# Recognition of a Bradyrhizobium HNH protein by a nanobody

The target was an HNH domain-containing protein from Bradyrhizobium, possibly a single domain of a longer chain. Its binding site combined helices bearing aromatic and aliphatic side chains with adjoining loops and several charged residues. Everything said here about structure and binding was computed rather than measured.

Target sequence: MADVIYKRCYFDWGGRCAYCDVALSRQKTGGNVKASIDHFIPLAKGGQNGRSNRVLACYPCNLAKGDTDPRETNQWPDVEQRLAEIAATPLLSHGKLRQLIPELVKQLGVGA

Starting nanobody sequence: QVQLQESGGGLVQPGGSLRLSCAASGFSVRFSIMSWVRQAPGEGREWVSSIVPPGGFIYYADSVKGRFTIARDNVKNTLYLLMDSLKSDDTAVYYCARLNNAKSTISWGQGTQVTVSS

Predicted complex (target, then binder):
């Protein structure tokens, strides 16, 4: 995996498999399972090679999904929702997230 | 449809502890920015804590850091706030919230009352 692509995908998915929630690392070490990057809509099915289609996954979950087109099966609606959020949110540092979240809660929550 | 229902509030003495729960349906807490927000009588809403998906980063307001712990249970689809060393200033209605940045919306629960009184 290219270093910058891995780090961005790892951050977007919290270092855990999107499908089974096992802890992942770049190499299998100790209790961590080796990470892979899955294309949610497979490239063979016309999926794009970009951040809005990249899912961090363990190898068993990636292989089990294979070339399944999620647009046809609707098997992973929560993964689809997370990808939409990733696409709508620029990649942010911890410092920026710490600042952003209270502001969004304040701005959006005033009318509630 | 998104639903959030808080529970676990009550009356407690200073220095006491409570665990708040927020049962969620219609979305996955694992993949959502989940927050606790409180509102004291006559005041605006004050952000308390957030957990950023999936299981990544946890943030606390300075006023609760070291005393409160945000947690979640992905199997039960439930968010928690573990409150220790409670003070009278913590008296408020506590709301569970889901931030959907993609749609620029926030979903709120009905709130649960926490009262810290000697």
């Amino acid at each position: 995996m290219a270093d910058v692509i891995y780090k961005r995908c790892y951050f977007d998915w919290g270092g855990r498999c999107a499908y089974c929630d096992v802890a992942l690392s770049r190499q299998k070490t100790g209790g961590n399972v080796k990470a892979s990057i899955d294309h949610f809509i497979p490239l063979a099915k016309g999926g794009q090679n970009g951040r809005s289609n990249r899912v961090l996954a363990c190898y068993p979950c990636n292989l089990a999904k294979g070339d399944t087109d999620p647009r046809e099966t609707n098997q992973w609606p929560d993964v689809e929702q997370r990808l939409a959020e990733i696409a709508a949110t620029p990649l942010l540092s911890h410092g920026k997230l710490r600042q952003l979240i209270p502001e969004l809660v304040k701005q959006l929550g005033v009318g509630a | 449809q998104v639903q959030l229902q808080e529970s676990g509030g009550g009356l407690v003495q200073p220095g006491g502890s409570l665990r708040l729960s927020c049962a969620a349906s219609g979305f996955s807490v694992r993949f959502s920015i989940m927050s606790w927000v409180r509102q004291a009588p006559g005041e605006g809403r004050e952000w308390v804590s957030s957990i950023v998906p999936p299981g990544g980063f946890i943030y606390y307001a300075d006023s609760v850091k070291g005393r409160f712990t945000i947690a979640r249970d992905n199997v039960k689809n439930t968010l928690y706030l573990l409150m220790d060393s409670l003070k009278s200033d913590d008296t408020a209605v506590y709301y569970c919230a889901r931030l959907n940045n993609a749609k620029s919306t926030i979903s709120w629960g009905q709130g649960t009352q926490v009262t810290v009184s000697s």

Residues are numbered sequentially along each chain, not by an antibody scheme. In the starting model, the binder's CDR1 loop lay against target Trp13, Ala18 and Asp21. CDR2 reached from target Phe11 to His94, while CDR3 and the framework covered much of the helical stretch from target Arg98 to Gly109.

## Asparagine in place of Ser104

Binder Ser104, in CDR3, only grazed target Leu108. Once asparagine was introduced, predicted binding became neither tighter nor weaker. The new side chain grazed the same leucine, suggesting a peripheral position, and the starting design remained the running best.

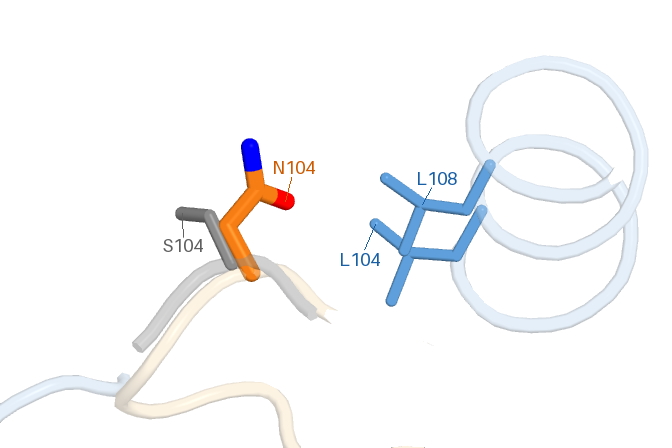
Asparagine (orange) in place of binder Ser104 (gray), with target Leu104 and Leu108 (blue). Only one of the repeated predictions is pictured each time, with dashes for its possible hydrogen bonds; the text goes by what most predictions agree on, which may be fewer bonds.

## Alanine, glycine and asparagine in place of Val52, Pro54 and Ser104

Binder Pro54 rested on target Trp13, while Val52 and Ser104 brushed target Ile101 and Leu108, respectively. The three substitutions yielded a binder predicted to grip far more firmly, and it became the running best.

The new residues made only faint contacts, but the backbones of binder Pro53 and Gly56 now hydrogen-bonded to that of target Gly14, and binder Phe57 reached target Tyr10. Smaller residues probably let CDR2 settle against the target. Asn104 had done little alone, but this variant could not apportion the credit.

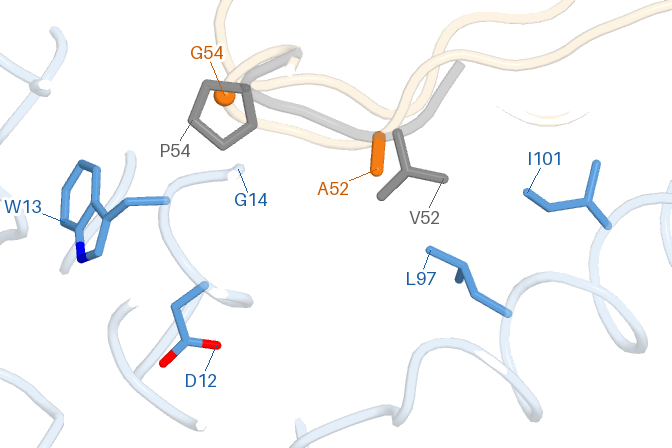
Glycine and alanine in place of binder Pro54 and Val52, with target Trp13, Gly14, Leu97 and Ile101.

## Serine in place of Pro53

Besides its backbone bond to target Gly14, binder Pro53 leaned on target Arg82. With serine engineered in, the target was predicted to find the binder a far looser partner. No reliable pose emerged, so the contacts offered no explanation, although proline's ring may have held the loop in shape.

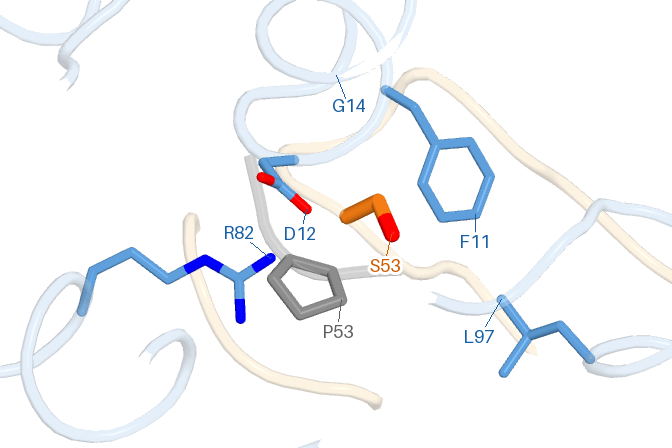
Serine in place of binder Pro53, with target Phe11, Gly14 and Arg82.

## Tryptophan in place of Asn101

Binder Asn101, in CDR3, skimmed target Thr89, Leu92 and Leu100. Computed binding strength for the tryptophan variant was higher than for the running best, and the substitution was kept. The indole pressed against all three residues and against target Leu97, Ile101 and Leu104. It probably covered a hydrophobic patch that a small amide had left exposed.

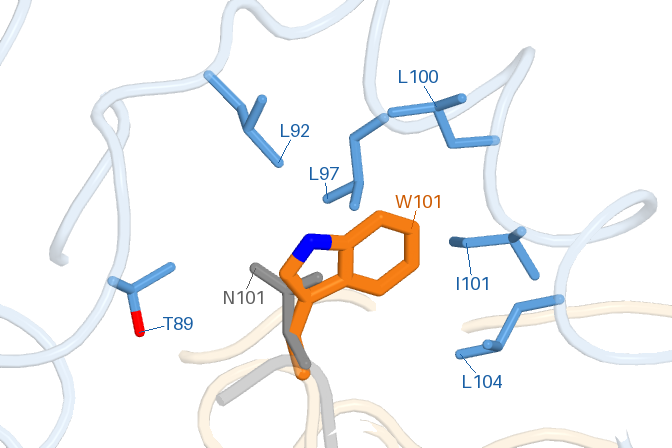
Tryptophan in place of binder Asn101, with target Thr89, Leu92, Leu97, Leu100, Ile101 and Leu104.

## Leucine in place of Ile33

Binder Ile33, in CDR1, made glancing contact with target Leu97 and Ile101. Once leucine was introduced, the nanobody became a tighter binder in the prediction, and this variant was carried forward. Leu33 sat snugly against target Ile101, although binder Ile106 drew away from target Leu104. Since the two side chains are isomers, the gain probably reflected shape.

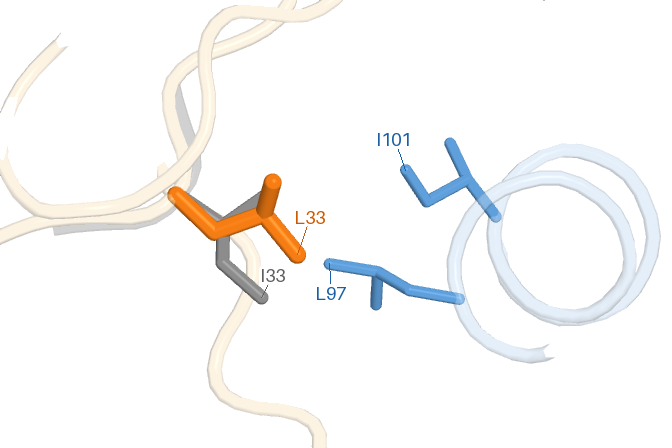
Leucine in place of binder Ile33, with target Leu97 and Ile101.

## Glutamine in place of Tyr59

Binder Tyr59 hydrogen-bonded to target His94 and lay across it and target Leu97, Arg98 and Ile101. Glutamine yielded a binder expected to grip far less firmly than the running best. Its position could not be modelled confidently. An amide can form hydrogen bonds, but presumably could not replace the ring's broad surface.

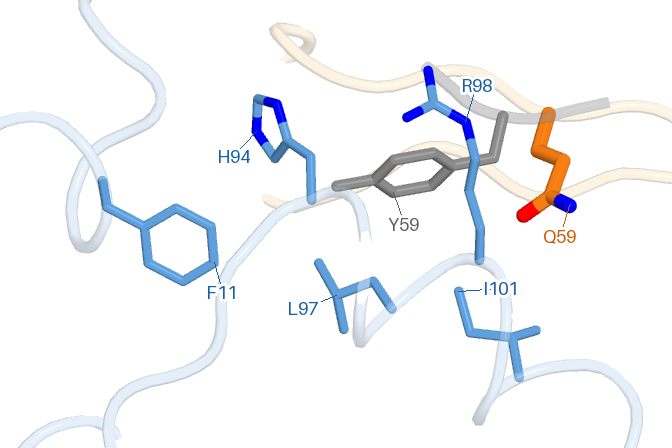
Glutamine in place of binder Tyr59, with target His94, Leu97, Arg98 and Ile101.

## Leucine in place of Ile106

Binder Ile106 rested against target Leu108. With leucine there, the target had an essentially unchanged partner by prediction, and isoleucine was retained. Leu106 also met target Val105 and Gly109, and binder Trp108 reached target Val110 and Gly111. These extra contacts near the target's chain end apparently added little.

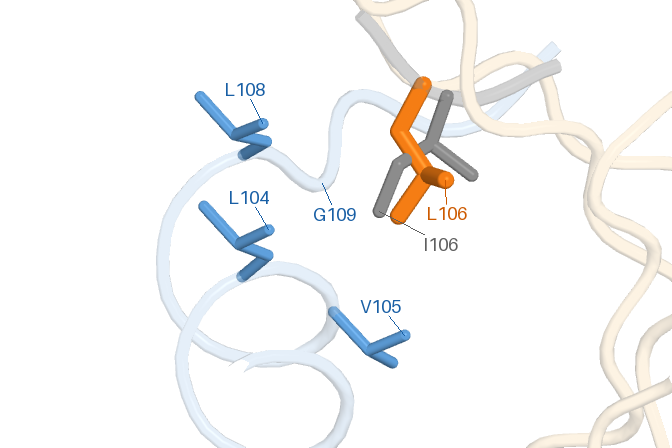
Leucine in place of binder Ile106, with target Val105, Leu108 and Gly109.

## Alanine in place of Gly55

Binder Gly55 lightly touched target Gly14 and Arg16. Predicted binding strength for the alanine variant was far lower than for the running best. Ala55 gained packing and a backbone hydrogen bond with target Gly14, but binder Gly56 lost its own bond there, and binder Phe57 left target Tyr10 and Gly14. One methyl group seemed enough to displace the loop.

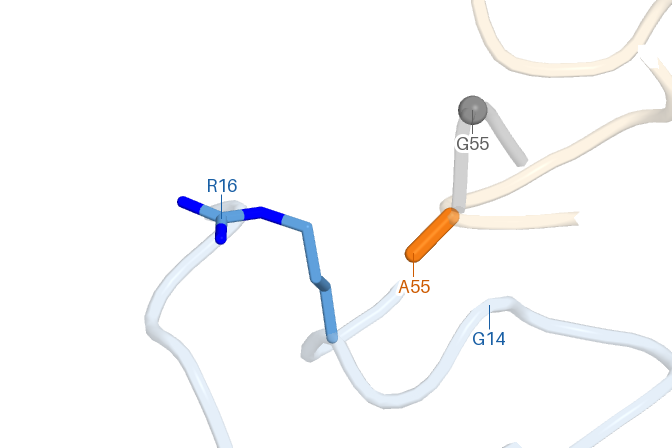
Alanine in place of binder Gly55, with target Gly14 and Arg16.

## Alanine in place of Gly54

Binder Gly54 brushed target Trp13, Gly14, Arg16 and Asp21. Once alanine was introduced, modelled binding became far weaker. Ala54 rested on target Trp13, as proline had, and binder Phe57 lost its hold on target Tyr10 and Gly14. A side chain here probably propped the loop away, which suggested that glycine had contributed to the earlier gain.

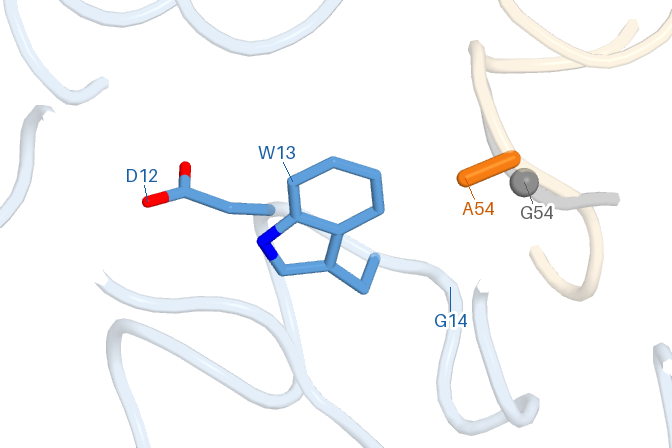
Alanine in place of binder Gly54, with target Asp12, Trp13 and Gly14.

## Leucine in place of Phe31 and Trp101, alanine in place of Ile106

Binder Phe31 nestled among target Trp13, Ala18, Asp78, Val79 and Arg82. Binder Trp101 covered the patch around target Leu92, and binder Ile106 met target Leu108. The substitutions yielded a binder predicted to grip about as firmly as the running best, and none was kept.

Both leucines made sparser contacts than the rings had. However, Ala106 formed a backbone hydrogen bond with target Ala112, and binder Arg30 switched its salt bridge from target Asp21 to Asp78. These rearrangements may have offset the lost packing.

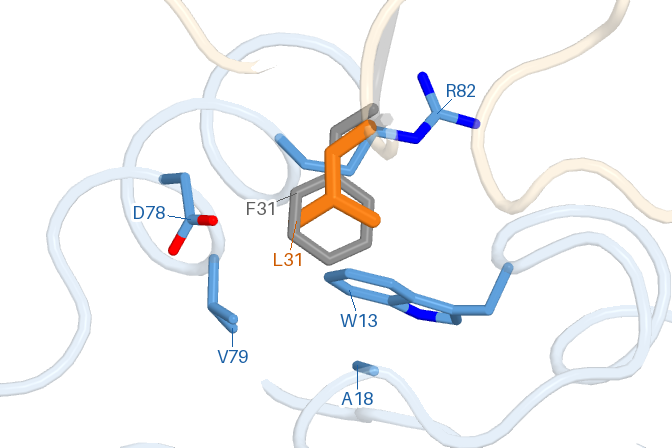
Leucine in place of binder Phe31, with target Trp13, Ala18, Asp78, Val79 and Arg82.

## Valine in place of Ala102

Binder Ala102 sat against target Thr89. With valine engineered in, the target was expected to find much the same partner, and alanine stayed. Valine met the same threonine, so its extra bulk apparently found nothing more to cover.

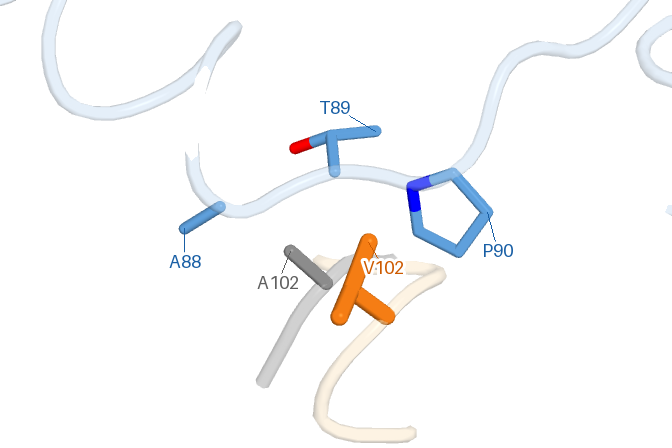
Valine in place of binder Ala102, with target Ala88, Thr89 and Pro90.

## Glutamate, serine and aspartate in place of Leu33, Pro53 and Phe57

Binder Leu33 contacted target Ile101, Pro53 engaged target Gly14 and Arg82, and Phe57 lay among target Tyr10, Phe11, Gly14 and His94. Computed binding strength for this variant was far lower than for the running best, and no dependable pose was obtained. Carboxylates probably suited these largely nonpolar surfaces poorly, but Ser53 alone had caused a large loss, leaving their share unknown.

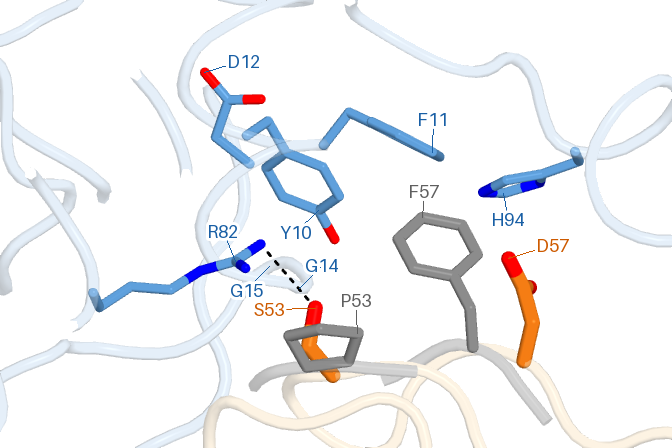
Aspartate and serine in place of binder Phe57 and Pro53, with target Tyr10, Phe11, Gly14, Arg82 and His94.

## Glycine, lysine and proline in place of Ser28, Arg98 and Leu99

In the binder, Ser28 grazed target Asp78, Arg98 formed a salt bridge with target Glu85, and Leu99 leaned on target Ile101. Once all three were replaced, predicted binding became far weaker. None of the new residues kept a steady contact, and binder Trp47 and Tyr60 released the target's Arg98. The lost salt bridge or distortion of CDR3 by proline could have contributed.

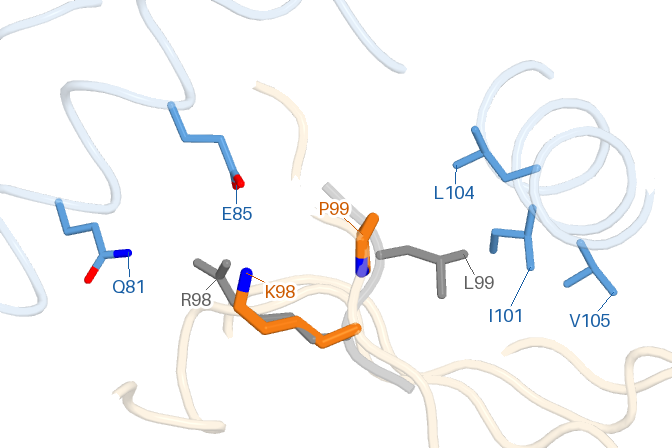
Proline and lysine in place of binder Leu99 and Arg98, with target Glu85, Ile101 and Leu104.

## Threonine in place of Gly56

Binder Gly56 shared a backbone hydrogen bond with target Gly14. Threonine yielded a binder modelled to grip less firmly than the running best. Thr56 still hydrogen-bonded to that glycine and packed against it, while binder Arg45 lost target Gly109. The contacts did not clearly explain the decline, though a branched residue may have strained the turn.

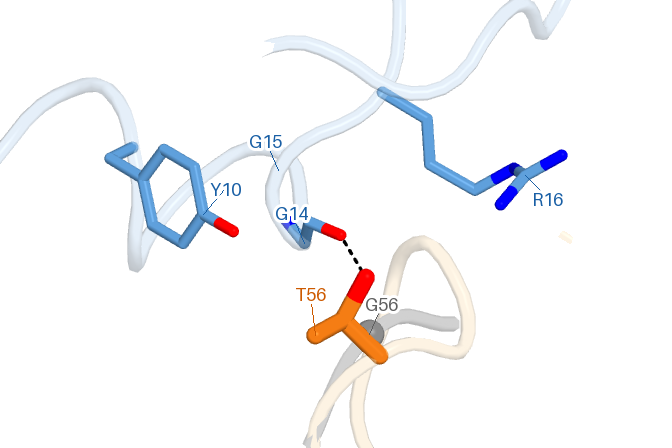
Threonine in place of binder Gly56, with target Tyr10, Gly14, Gly15 and Arg16.

## Histidine in place of Gly55

Binder Gly55 lay just within reach of target Gly14 and Arg16. Given histidine there, the target was predicted to find a far looser partner. His55 merely skimmed target Tyr10, Gly14 and Gly15, and binder Gly56 and Phe57 lost the same contacts as with alanine. The shared pattern suggested little tolerance for a side chain.

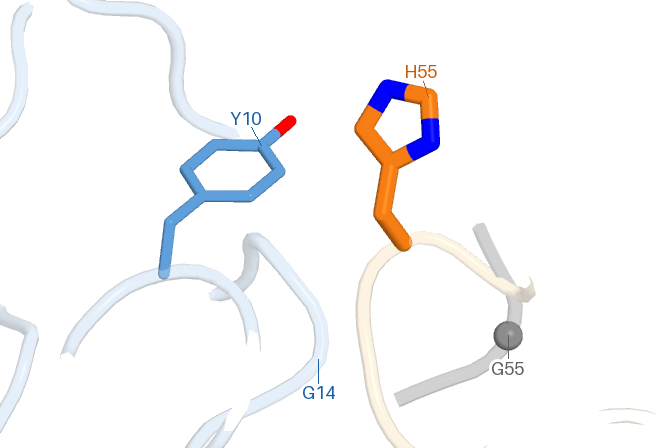
Histidine in place of binder Gly55, with the old binder laid onto the new pose beside target Tyr10 and Gly14.

## Leucine in place of Phe31

Binder Phe31 spanned target Trp13, Ala18, Asp78, Val79 and Arg82. Expected binding strength for the leucine variant was lower than for the running best. Leu31 no longer rested on target Ala18, and binder Arg30 lost its bonds to target Cys17 and Asp21. The ring probably helped position that arginine. The level result when Leu31 accompanied other substitutions may have depended on compensating contacts absent here.

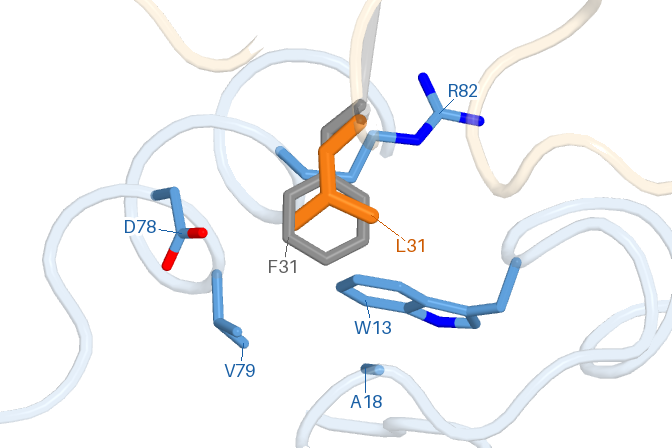
Leucine in place of binder Phe31, with target Trp13, Ala18, Asp78, Val79 and Arg82.

## Glutamate, leucine and glycine in place of Phe57, Trp101 and Asn104

Binder Phe57 met target Tyr10, Phe11, Gly14 and His94, Trp101 covered the patch around target Leu92, and Asn104 brushed target Leu104 and Leu108. Once the substitutions were introduced, computed binding became weaker. Glu57 hydrogen-bonded to target His94 but gave up the ring's other partners, while Leu101 and Gly104 made only light contacts. Lost aromatic packing was a plausible cause, though no substitution was isolated.

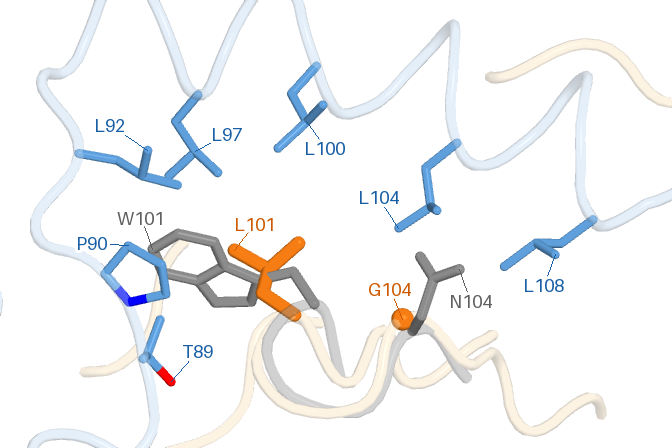
Leucine and glycine in place of binder Trp101 and Asn104, with target Thr89, Leu92, Leu97, Leu100, Leu104 and Leu108.

## The resulting design

The best design carried Leu33, Ala52, Gly54, Trp101 and Asn104. It was predicted to bind far more strongly than the starting nanobody, through a confidently modelled interface.

Final sequence: QVQLQESGGGLVQPGGSLRLSCAASGFSVRFSLMSWVRQAPGEGREWVSSIAPGGGFIYYADSVKGRFTIARDNVKNTLYLLMDSLKSDDTAVYYCARLNWAKNTISWGQGTQVTVSS

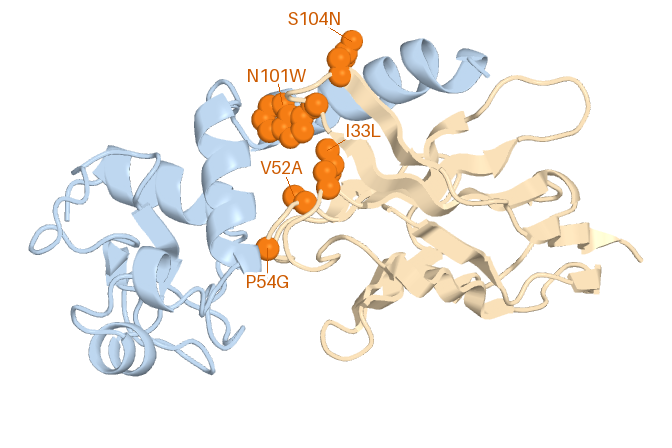
The final complex, with the target pale blue, the binder pale orange and side chains differing from the start as orange spheres.

## What the target wanted from a binder

The predictions favored well-fitted nonpolar side chains on the target's helical face: binder Trp101 over the leucine-rich patch, binder Leu33 against target Ile101, and binder Tyr59 beside target His94. Aromatic rings at binder positions 31 and 57 met target Trp13 and Phe11, respectively. Binder Arg30 and Arg98 supplied salt bridges to target Asp21 and Glu85, although neither was tested alone.

Around target Gly14, the predictions favored a close backbone approach, provided by binder Pro53 and glycines at positions 54 to 56. They argued against adding side chains to those glycines, putting small or flexible polar residues in place of Pro53 or Tyr59, and, less certainly, introducing acids against nonpolar surfaces or proline at binder position 99. Binder positions 102, 104 and 106 accepted conservative substitutions without predicted gain.